The patch of mitomycin resistance protein, a bacterial protein, that this binder covers is greasy and positively charged at once. Loops supply prolines, lysines and an arginine, and a helix adds two neighboring tryptophans and another lysine. A partner therefore has to offer nonpolar surface and well-placed negative charge together.

Every structure and every binding outcome described here is a computed prediction; nothing has been measured in a laboratory.

Target, mitomycin resistance protein: MKKATTASDAIHLEQIPNIGKSVANDLRLIGITKPIQLRGKDPLKLYQKINIVTRTHHDPCLLDTFMAAVDFMNGGRPKPWWKFTERRKGIR

Starting binder, 66 residues: KLFDFFLELVSKFEGSTDPEDFKEMMDEFKKKWDELEKAGATDEDLVEFMELAEFFMKHFGVKFLQ

The predicted pose of the binder on its target:
């Protein structure tokens, strides 16, 4: 499946940069089945909901991945998840 | 070329079980991404880099999302 370079090209979750099969399956567990559903979402709330549903305290890199995915779907250029780590560290 | 960059990483880190190698590999990815961005790489090239980096992280025993 070819990765998207813009939000409009992303039809399936796995096309979003940084989003592989494992993360896409986690998103489906919390009701996010299509990329468009990420527009305007709060990445921290997605991360918190995933942890609750899976009863797992996921590595904070998952939050960075959600930040990257939401940024991309809001129209941002492709960026790797590790570019969001400093922004994450500013969250309580 | 991206392929040559990743071939050198394979040669350097193949079979490693040393946690410090994960940190070094991540540092190399971060440096290379910054170089590509500064050089004006297209979004297509940047996405290709991210895909290859994820592939190498998964296939060399590095777990960064778990």
């Amino acid at each position: 499946m070819k990765k998207a370079t813009t939000a409009s090209d992303a039809i399936h979750l796995e096309q979003i940069p940084n989003i592989g099969k494992s993360v896409a399956n986690d998103l489906r567990l919390i009701g996010i089945t299509k990329p468009i559903q990420l527009r305007g979402k709060d990445p921290l709330k997605l991360y918190q909901k995933i942890n609750i549903v899976t009863r797992t305290h996921h590595d904070p890199c998952l939050l960075d991945t959600f930040m990257a995915a939401v940024d991309f779907m809001n129209g941002g250029r492709p960026k790797p998840w590790w570019k969001f780590t400093e922004r994450r560290k500013g969250i309580r | 070329k991206l392929f040559d960059f990743f071939l050198e990483l394979v040669s350097k880190f193949e079979g490693s079980t040393d946690p410090e190698d994960f940190k070094e590999m991540m540092d190399e990815f971060k440096k290379k991404w910054d170089e590509l961005e500064k050089a004006g790489a297209t979004d297509e090239d940047l996405v290709e880099f991210m895909e290859l980096a994820e592939f190498f992280m998964k296939h060399f025993g590095v777990k960064f999302l778990q």

Q: How does the starting binder sit on the target?

A: It uses two helices. On helix 2, binder M26, F29 and K30 lie against target W82, with M26 also reaching W81. W33 covers target K79, P80 and K83, and D34 forms a salt bridge with K83. On helix 3, D43 pairs with target R77 and touches T5 and P78, E44 touches T5, and V47 covers K3, T5 and P78. M50 rests on P17, P78, K79 and P80, F49 on W82, and E51 on K3. Each step below changes the incumbent, the best design so far, and a variant takes its place only if it is predicted to bind better.

Q: In a hypothetical where the incumbent acquires L65P, which direction would binding move?

A: Probably nowhere; it is predicted to stay flat, and the incumbent stays. Position 65 is in the loop near the binder's end. Neither the old leucine nor the new proline holds a lasting contact with the target, which likely explains why the swap matters so little here.

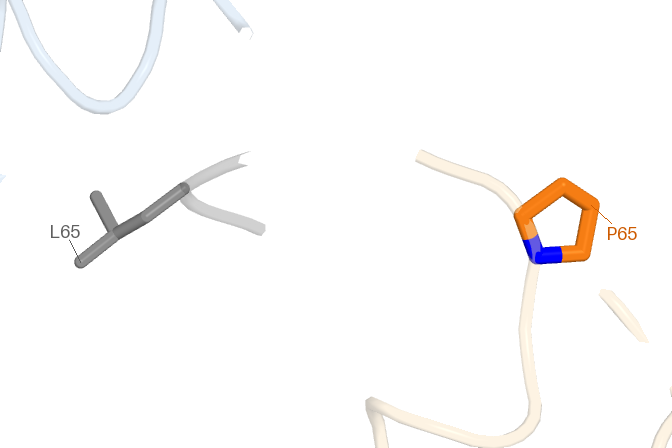
L65P, with the old binder laid onto the new pose, the old side chain in gray and the new one in orange; no target residue is close enough to be drawn in blue. Only one of the repeated predictions is pictured each time, with dashes for its possible hydrogen bonds; a bond that most other predictions lack is treated as absent in the text.

Q: Should D43N/E44A/M50I go into the affinity-maturation round?

A: Yes; the set is predicted to boost binding, and it becomes the new incumbent. All three positions are on helix 3. D43 gives up its salt bridge with target R77, but N43 hydrogen-bonds to R77 and to the backbone of T5 while still touching P78. A44 has only a marginal contact with T5, where E44 had a fuller one. I50 covers N18, P78, K79 and P80, having exchanged P17 for N18. Nearby, the backbone of binder A41 now hydrogen-bonds to R77, and A53 reaches W82. A plausible reason is that the neutral amide of asparagine can hydrogen-bond to both partners, but the mutations arrive together and none can be credited alone.

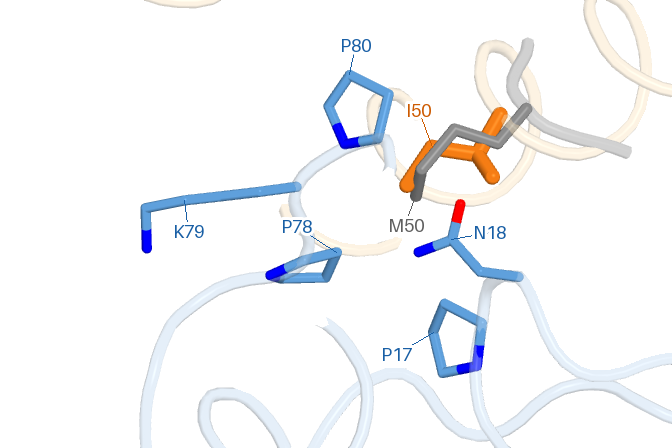
M50I, with target residues P17, N18, P78, K79 and P80.

Q: Is the effect of D34E/A41Y/N43S/F64R on affinity positive, negative, or null?

A: Negative, and by a large predicted margin; the incumbent stays. In the incumbent, D34 pairs with target K83, the backbone of A41 hydrogen-bonds to R77, N43 bonds to R77 and the T5 backbone, and F64, in the final loop, covers C61. The model finds no dependable placement for the variant, so there are no new contacts to compare. One possible factor is F64R, which swaps a nonpolar ring for a positive charge on a target already rich in positive charge, but the step cannot separate the four.

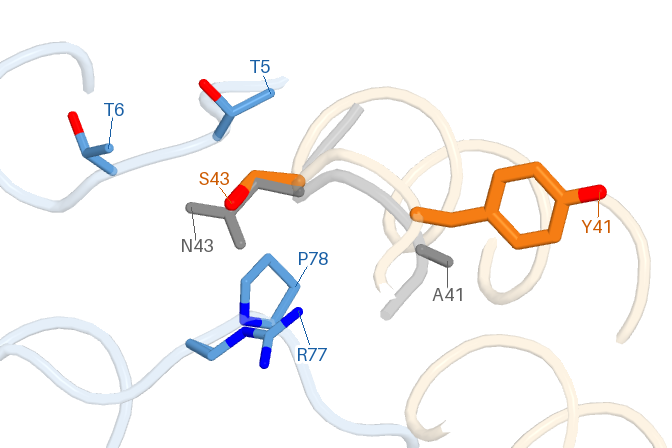
N43S and A41Y, with target residues T5, T6, R77 and P78.

Q: Is the interaction with the target likely to be reinforced by I50L?

A: No, it is likely undermined, with a large predicted loss, and the incumbent stays. This mutation stands alone, so the loss belongs to it. L50 still covers target P78, K79 and P80 but lets go of N18. Contacts elsewhere go too: W33 with K83, the N43 hydrogen bond to the T5 backbone, and the E51 salt bridge with K3. Leucine and isoleucine are equally greasy and equal in size, so the difference is probably one of shape.

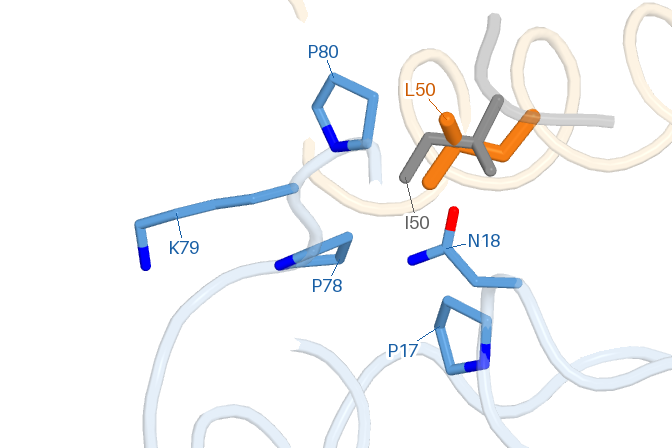
I50L, with target residues P17, N18, P78, K79 and P80.

Q: Which better describes the W33Y variant: a stronger binder than the incumbent, or a weaker one?

A: Neither; it is predicted to bind equivalently, so the incumbent stays. On helix 2, W33 covers target P78, K79, P80 and K83. Y33 keeps K79, P80 and K83, and exchanges its packing on P78 for a hydrogen bond to that residue's backbone. Binder M57 also picks up W81. Tyrosine is smaller than tryptophan but still aromatic, and its hydroxyl may make up for the lost surface.

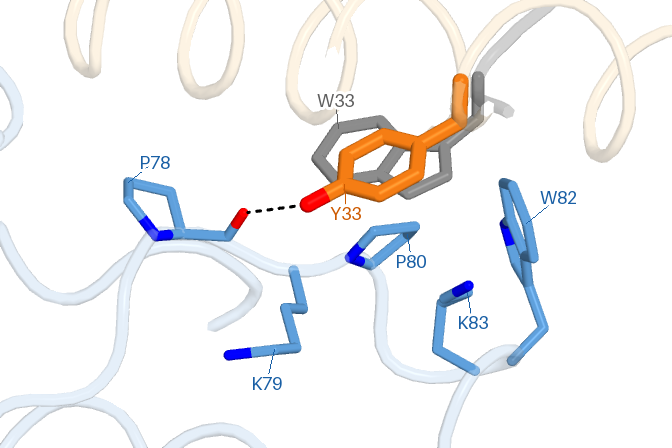
W33Y, with target residues P78, K79, P80, W82 and K83.

Q: In a hypothetical where the incumbent acquires D34E, which direction would binding move?

A: Most likely nowhere; the prediction is flat and the incumbent stays. D34, on helix 2, forms a salt bridge with target K83, and E34 forms the same one. M57 gains a contact with W81, without visible benefit. Both side chains carry one negative charge, which is probably what K83 responds to. This also makes D34E an unlikely sole cause of the earlier large loss in which it took part.

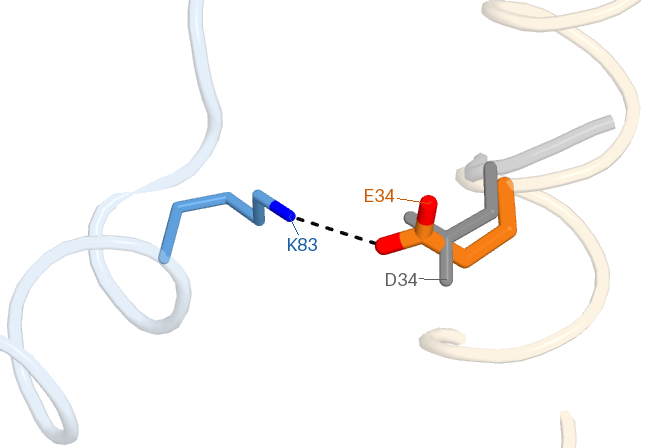
D34E, with target residue K83.

Q: Should I50F go into the affinity-maturation round?

A: No; it is predicted to undermine binding badly, and the incumbent stays. F50 touches target P17, N18 and P80 but gives up P78 and K79. Around it, W33 moves from K83 to W82, A53 loses W82, and E51 exchanges its salt bridge with K3 for a hydrogen bond to that residue's backbone. E37 gains a salt bridge with K83, which evidently does not rescue the design. The phenylalanine ring is probably too bulky for the place isoleucine fills.

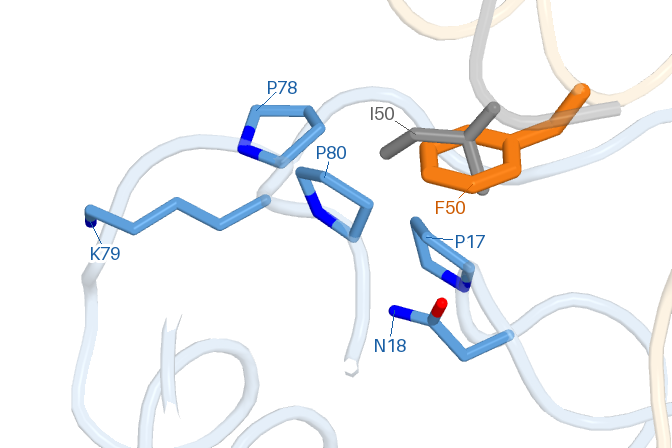
I50F, with target residues P17, N18, P78, K79 and P80.

Q: Is the effect of I50M/E51D/F64I on affinity positive, negative, or null?

A: Negative, again by a large predicted margin, and the incumbent stays. I50 covers target N18, P78, K79 and P80, E51 both touches K3 and pairs with its charge, and F64 covers C61. The variant has no trustworthy modelled pose, so what replaces these contacts is unknown. Aspartate keeps the charge of glutamate on a shorter side chain, which may reach K3 less well, but blame cannot be divided among the three.

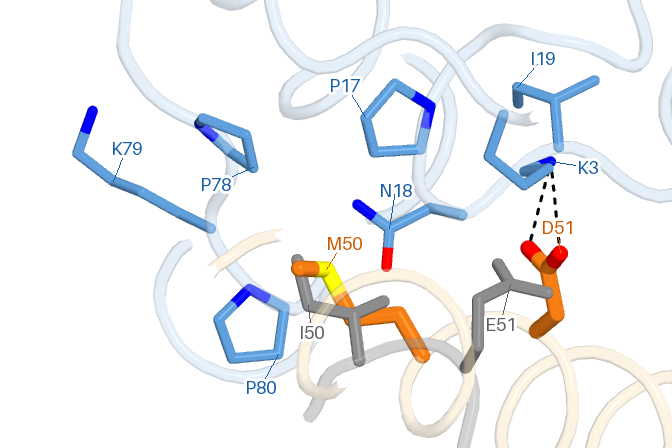
I50M and E51D, with target residues K3, P17, N18, I19, P78, K79 and P80.

Q: Is the interaction with the target likely to be reinforced by M26F/F49M/L65P?

A: No, it is likely left as is, and the incumbent stays. F26 keeps the contact with target W82, while M49 loses the one F49 had. In the end loop, L65 touches W81, whereas P65 settles on C61, L62 and T65. M57 gains W81, but F29 and K30 both lose W82, and I50 loses N18. The new contacts at 65 may be offsetting the losses around W82, though the combined step cannot prove it.

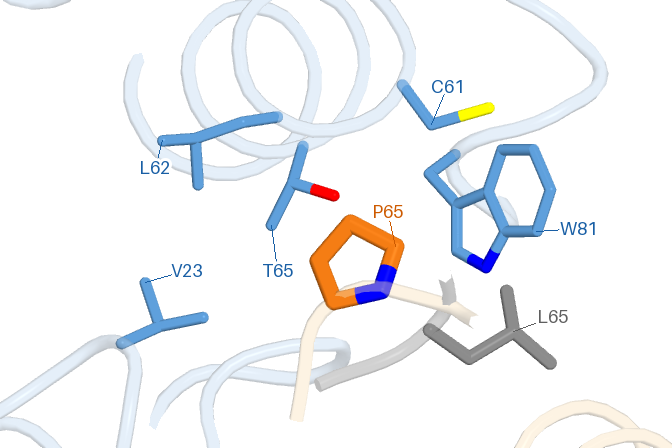
L65P, with target residues V23, C61, L62, T65 and W81.

Q: Which better describes the K30A/N43Q/I50R/E51D variant: a stronger binder than the incumbent, or a weaker one?

A: A weaker one, by a large predicted margin, so the incumbent stays. K30 lies on target W82, N43 hydrogen-bonds to R77 and the T5 backbone, I50 covers N18, P78, K79 and P80, and E51 pairs with K3. No reliable pose emerges for the variant. I50R is a likely contributor, since it places a positive charge where a greasy side chain sat, close to target K79, but four mutations changed at once.

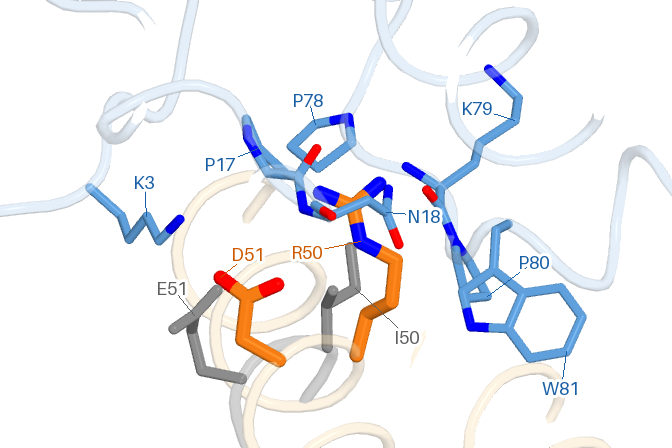
I50R and E51D, with the variant laid onto the earlier design's pose and target residues K3, P17, N18, P78, K79, P80 and W81.

Q: In a hypothetical where the incumbent acquires K30H/V47L/F64I, which direction would binding move?

A: Probably nowhere; binding is predicted to hold level and the incumbent stays. H30 keeps the contact with target W82. V47 covers K3, T5 and P78, while L47 covers K3 and P17. I64 moves from C61 to W81. E54 gains a hydrogen bond to W81, but I50 loses N18, E51 loses its salt bridge with K3, and A53 loses W82. V47L and F64I both exchange one nonpolar side chain for another, which may be why the set is tolerated.

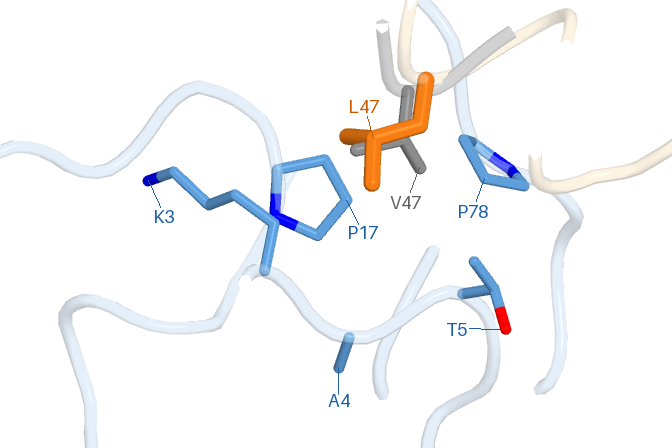
V47L, with target residues K3, A4, T5, P17 and P78.

Q: Should L46F/A53Y/Q66A go into the affinity-maturation round?

A: No; it is predicted to weaken binding, plainly though not drastically, and the incumbent stays. L46 makes only marginal contact with target R77 and P78, and F46 packs against R77. Y53 keeps W82 and adds a hydrogen bond to W81. At the chain's end, Q66 grazes S22 and V23, and A66 touches nothing lasting. E37 gains a salt bridge with K83, and E51 a hydrogen bond to the K3 backbone. Against that, N43 loses its bond to the T5 backbone, and I50 gives up N18 and P80 for P17. The larger rings may be disturbing those neighbors, but no single mutation can be blamed.

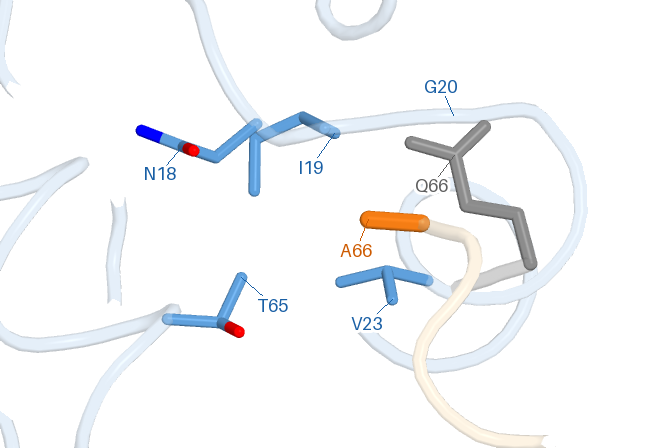
Q66A, with the old binder laid onto the new pose and target residues N18, I19, G20, V23 and T65.

Q: Is the effect of L65P on affinity positive, negative, or null, now that it is tried alone on the current incumbent?

A: Positive, by prediction, and the variant becomes the new incumbent. L65 touches target W81; P65 instead packs against C61, L62 and T65, and the backbone of neighboring Q66 gains hydrogen bonds with the backbones of G20 and K21. Only I50's contact with N18 is lost. Compact, nonpolar proline probably suits this spot beside C61 and L62. On the starting design the same mutation made no lasting contact and changed nothing, so its value depends on the loop reaching the target.

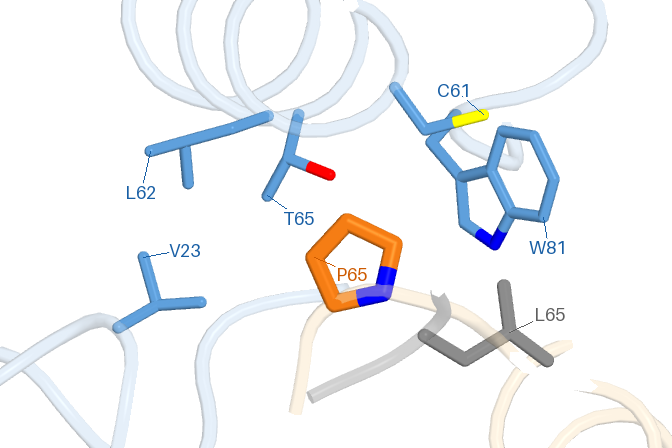
L65P, with target residues V23, C61, L62, T65 and W81.

Q: Is the interaction with the target likely to be reinforced by L46F/F49Q/E51W?

A: No, it is likely undermined, with a large predicted loss, and the incumbent stays. All three positions are on helix 3: L46 touches target P78, F49 lies on W82, and E51 pairs with K3. The variant yields no pose worth trusting. E51W removes the negative charge facing K3, and that may contribute, but the three are not separated.

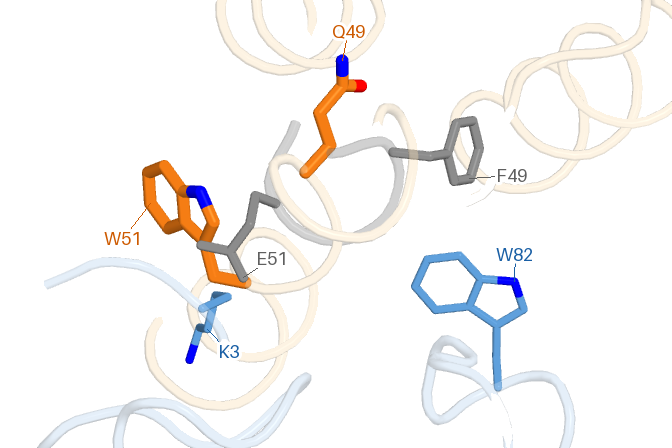
E51W and F49Q, with target residues K3 and W82.

Q: Which better describes the F29L/W33F/F49Y variant: a stronger binder than the incumbent, or a weaker one?

A: A stronger binder, by prediction, and it becomes the new incumbent. L29 and Y49 both keep their contact with target W82. F33 keeps K79, P80 and K83 while dropping P78. M26 loses W82, but E37 gains salt bridges with both K79 and K83. That pairing of opposite charges may help, although an E37 bond to K83 alone also appeared in weaker variants. The credit belongs to the set.

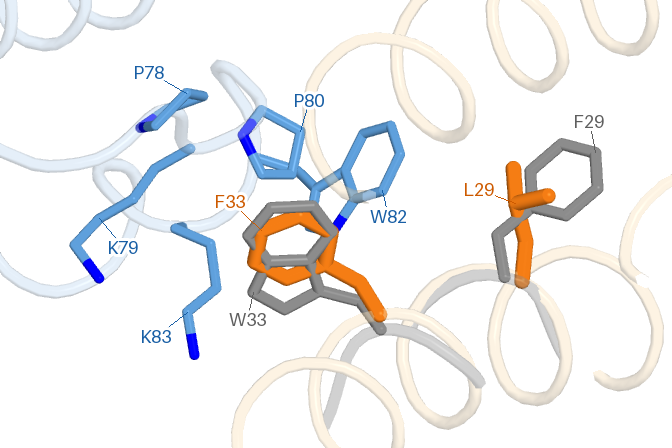
W33F and F29L, with target residues P78, K79, P80, W82 and K83.

Q: In a hypothetical where the incumbent acquires K1S/F3P/E20A/F22K, which direction would binding move?

A: Upward, most likely, and the variant becomes the new incumbent. None of these residues, at the binder's start and on helices 1 and 2, has a lasting contact with the target before or after. The only change at the interface is that M26 now packs on W81 and W82. The contacts leave most of this predicted gain unexplained.

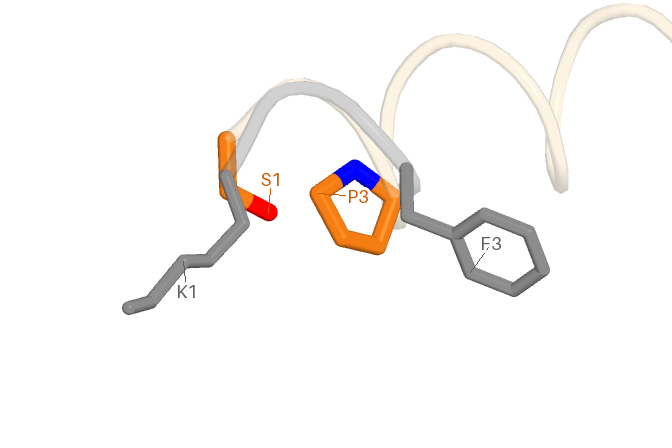
K1S and F3P; no target residue is close enough to be drawn.

Q: Which design is best overall?

A: The one from this latest step, predicted to bind far better than the starting binder, with a confidently modelled interface.

Final binder: SLPDFFLELVSKFEGSTDPADKKEMMDELKKKFDELEKAGATNADLVEYIELAEFFMKHFGVKFPQ

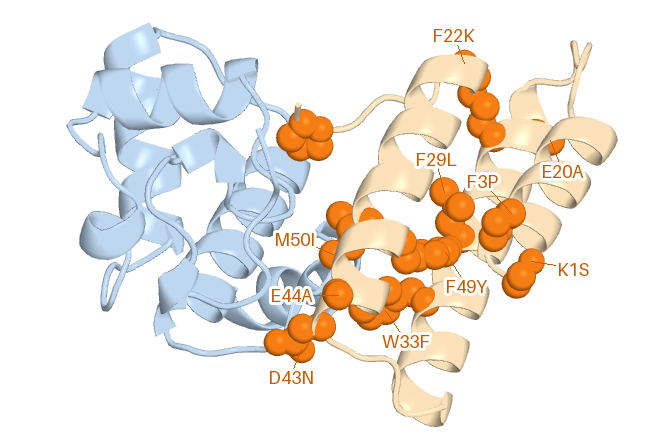
The whole final complex, with the target in pale blue, the binder in pale orange, and the side chains that differ from the start as orange spheres.

Q: What does this target want from a binder?

A: The predictions favor isoleucine at 50, against target P78, K79 and P80. Leucine and phenylalanine each cost a great deal there on their own, and methionine and arginine appear only in failed combinations. Next to it, they favor negative charge facing the lysines: aspartate or glutamate at 34 for K83, and glutamate at 51 for K3, where aspartate and tryptophan were tried only in losing sets. E37 can add pairs with K79 and K83, but is no guarantee.

Around W82, nonpolar side chains at 26, 29 and 49 suit the tryptophan, and position 33 takes an aromatic ring over K79, P80 and K83. Asparagine at 43 serves T5 and R77; serine and glutamine there were never tested alone. Valine at 47 works, and leucine seems tolerable. Proline at 65 is favored once the end loop lies against C61, L62 and T65.

What to avoid, on these predictions, is reshaping position 50 at all. More tentatively, because the evidence comes from combinations, it also seems wise to avoid removing the charge at 51, adding positive charge at 50 or 64, and placing larger rings at 46 or 53.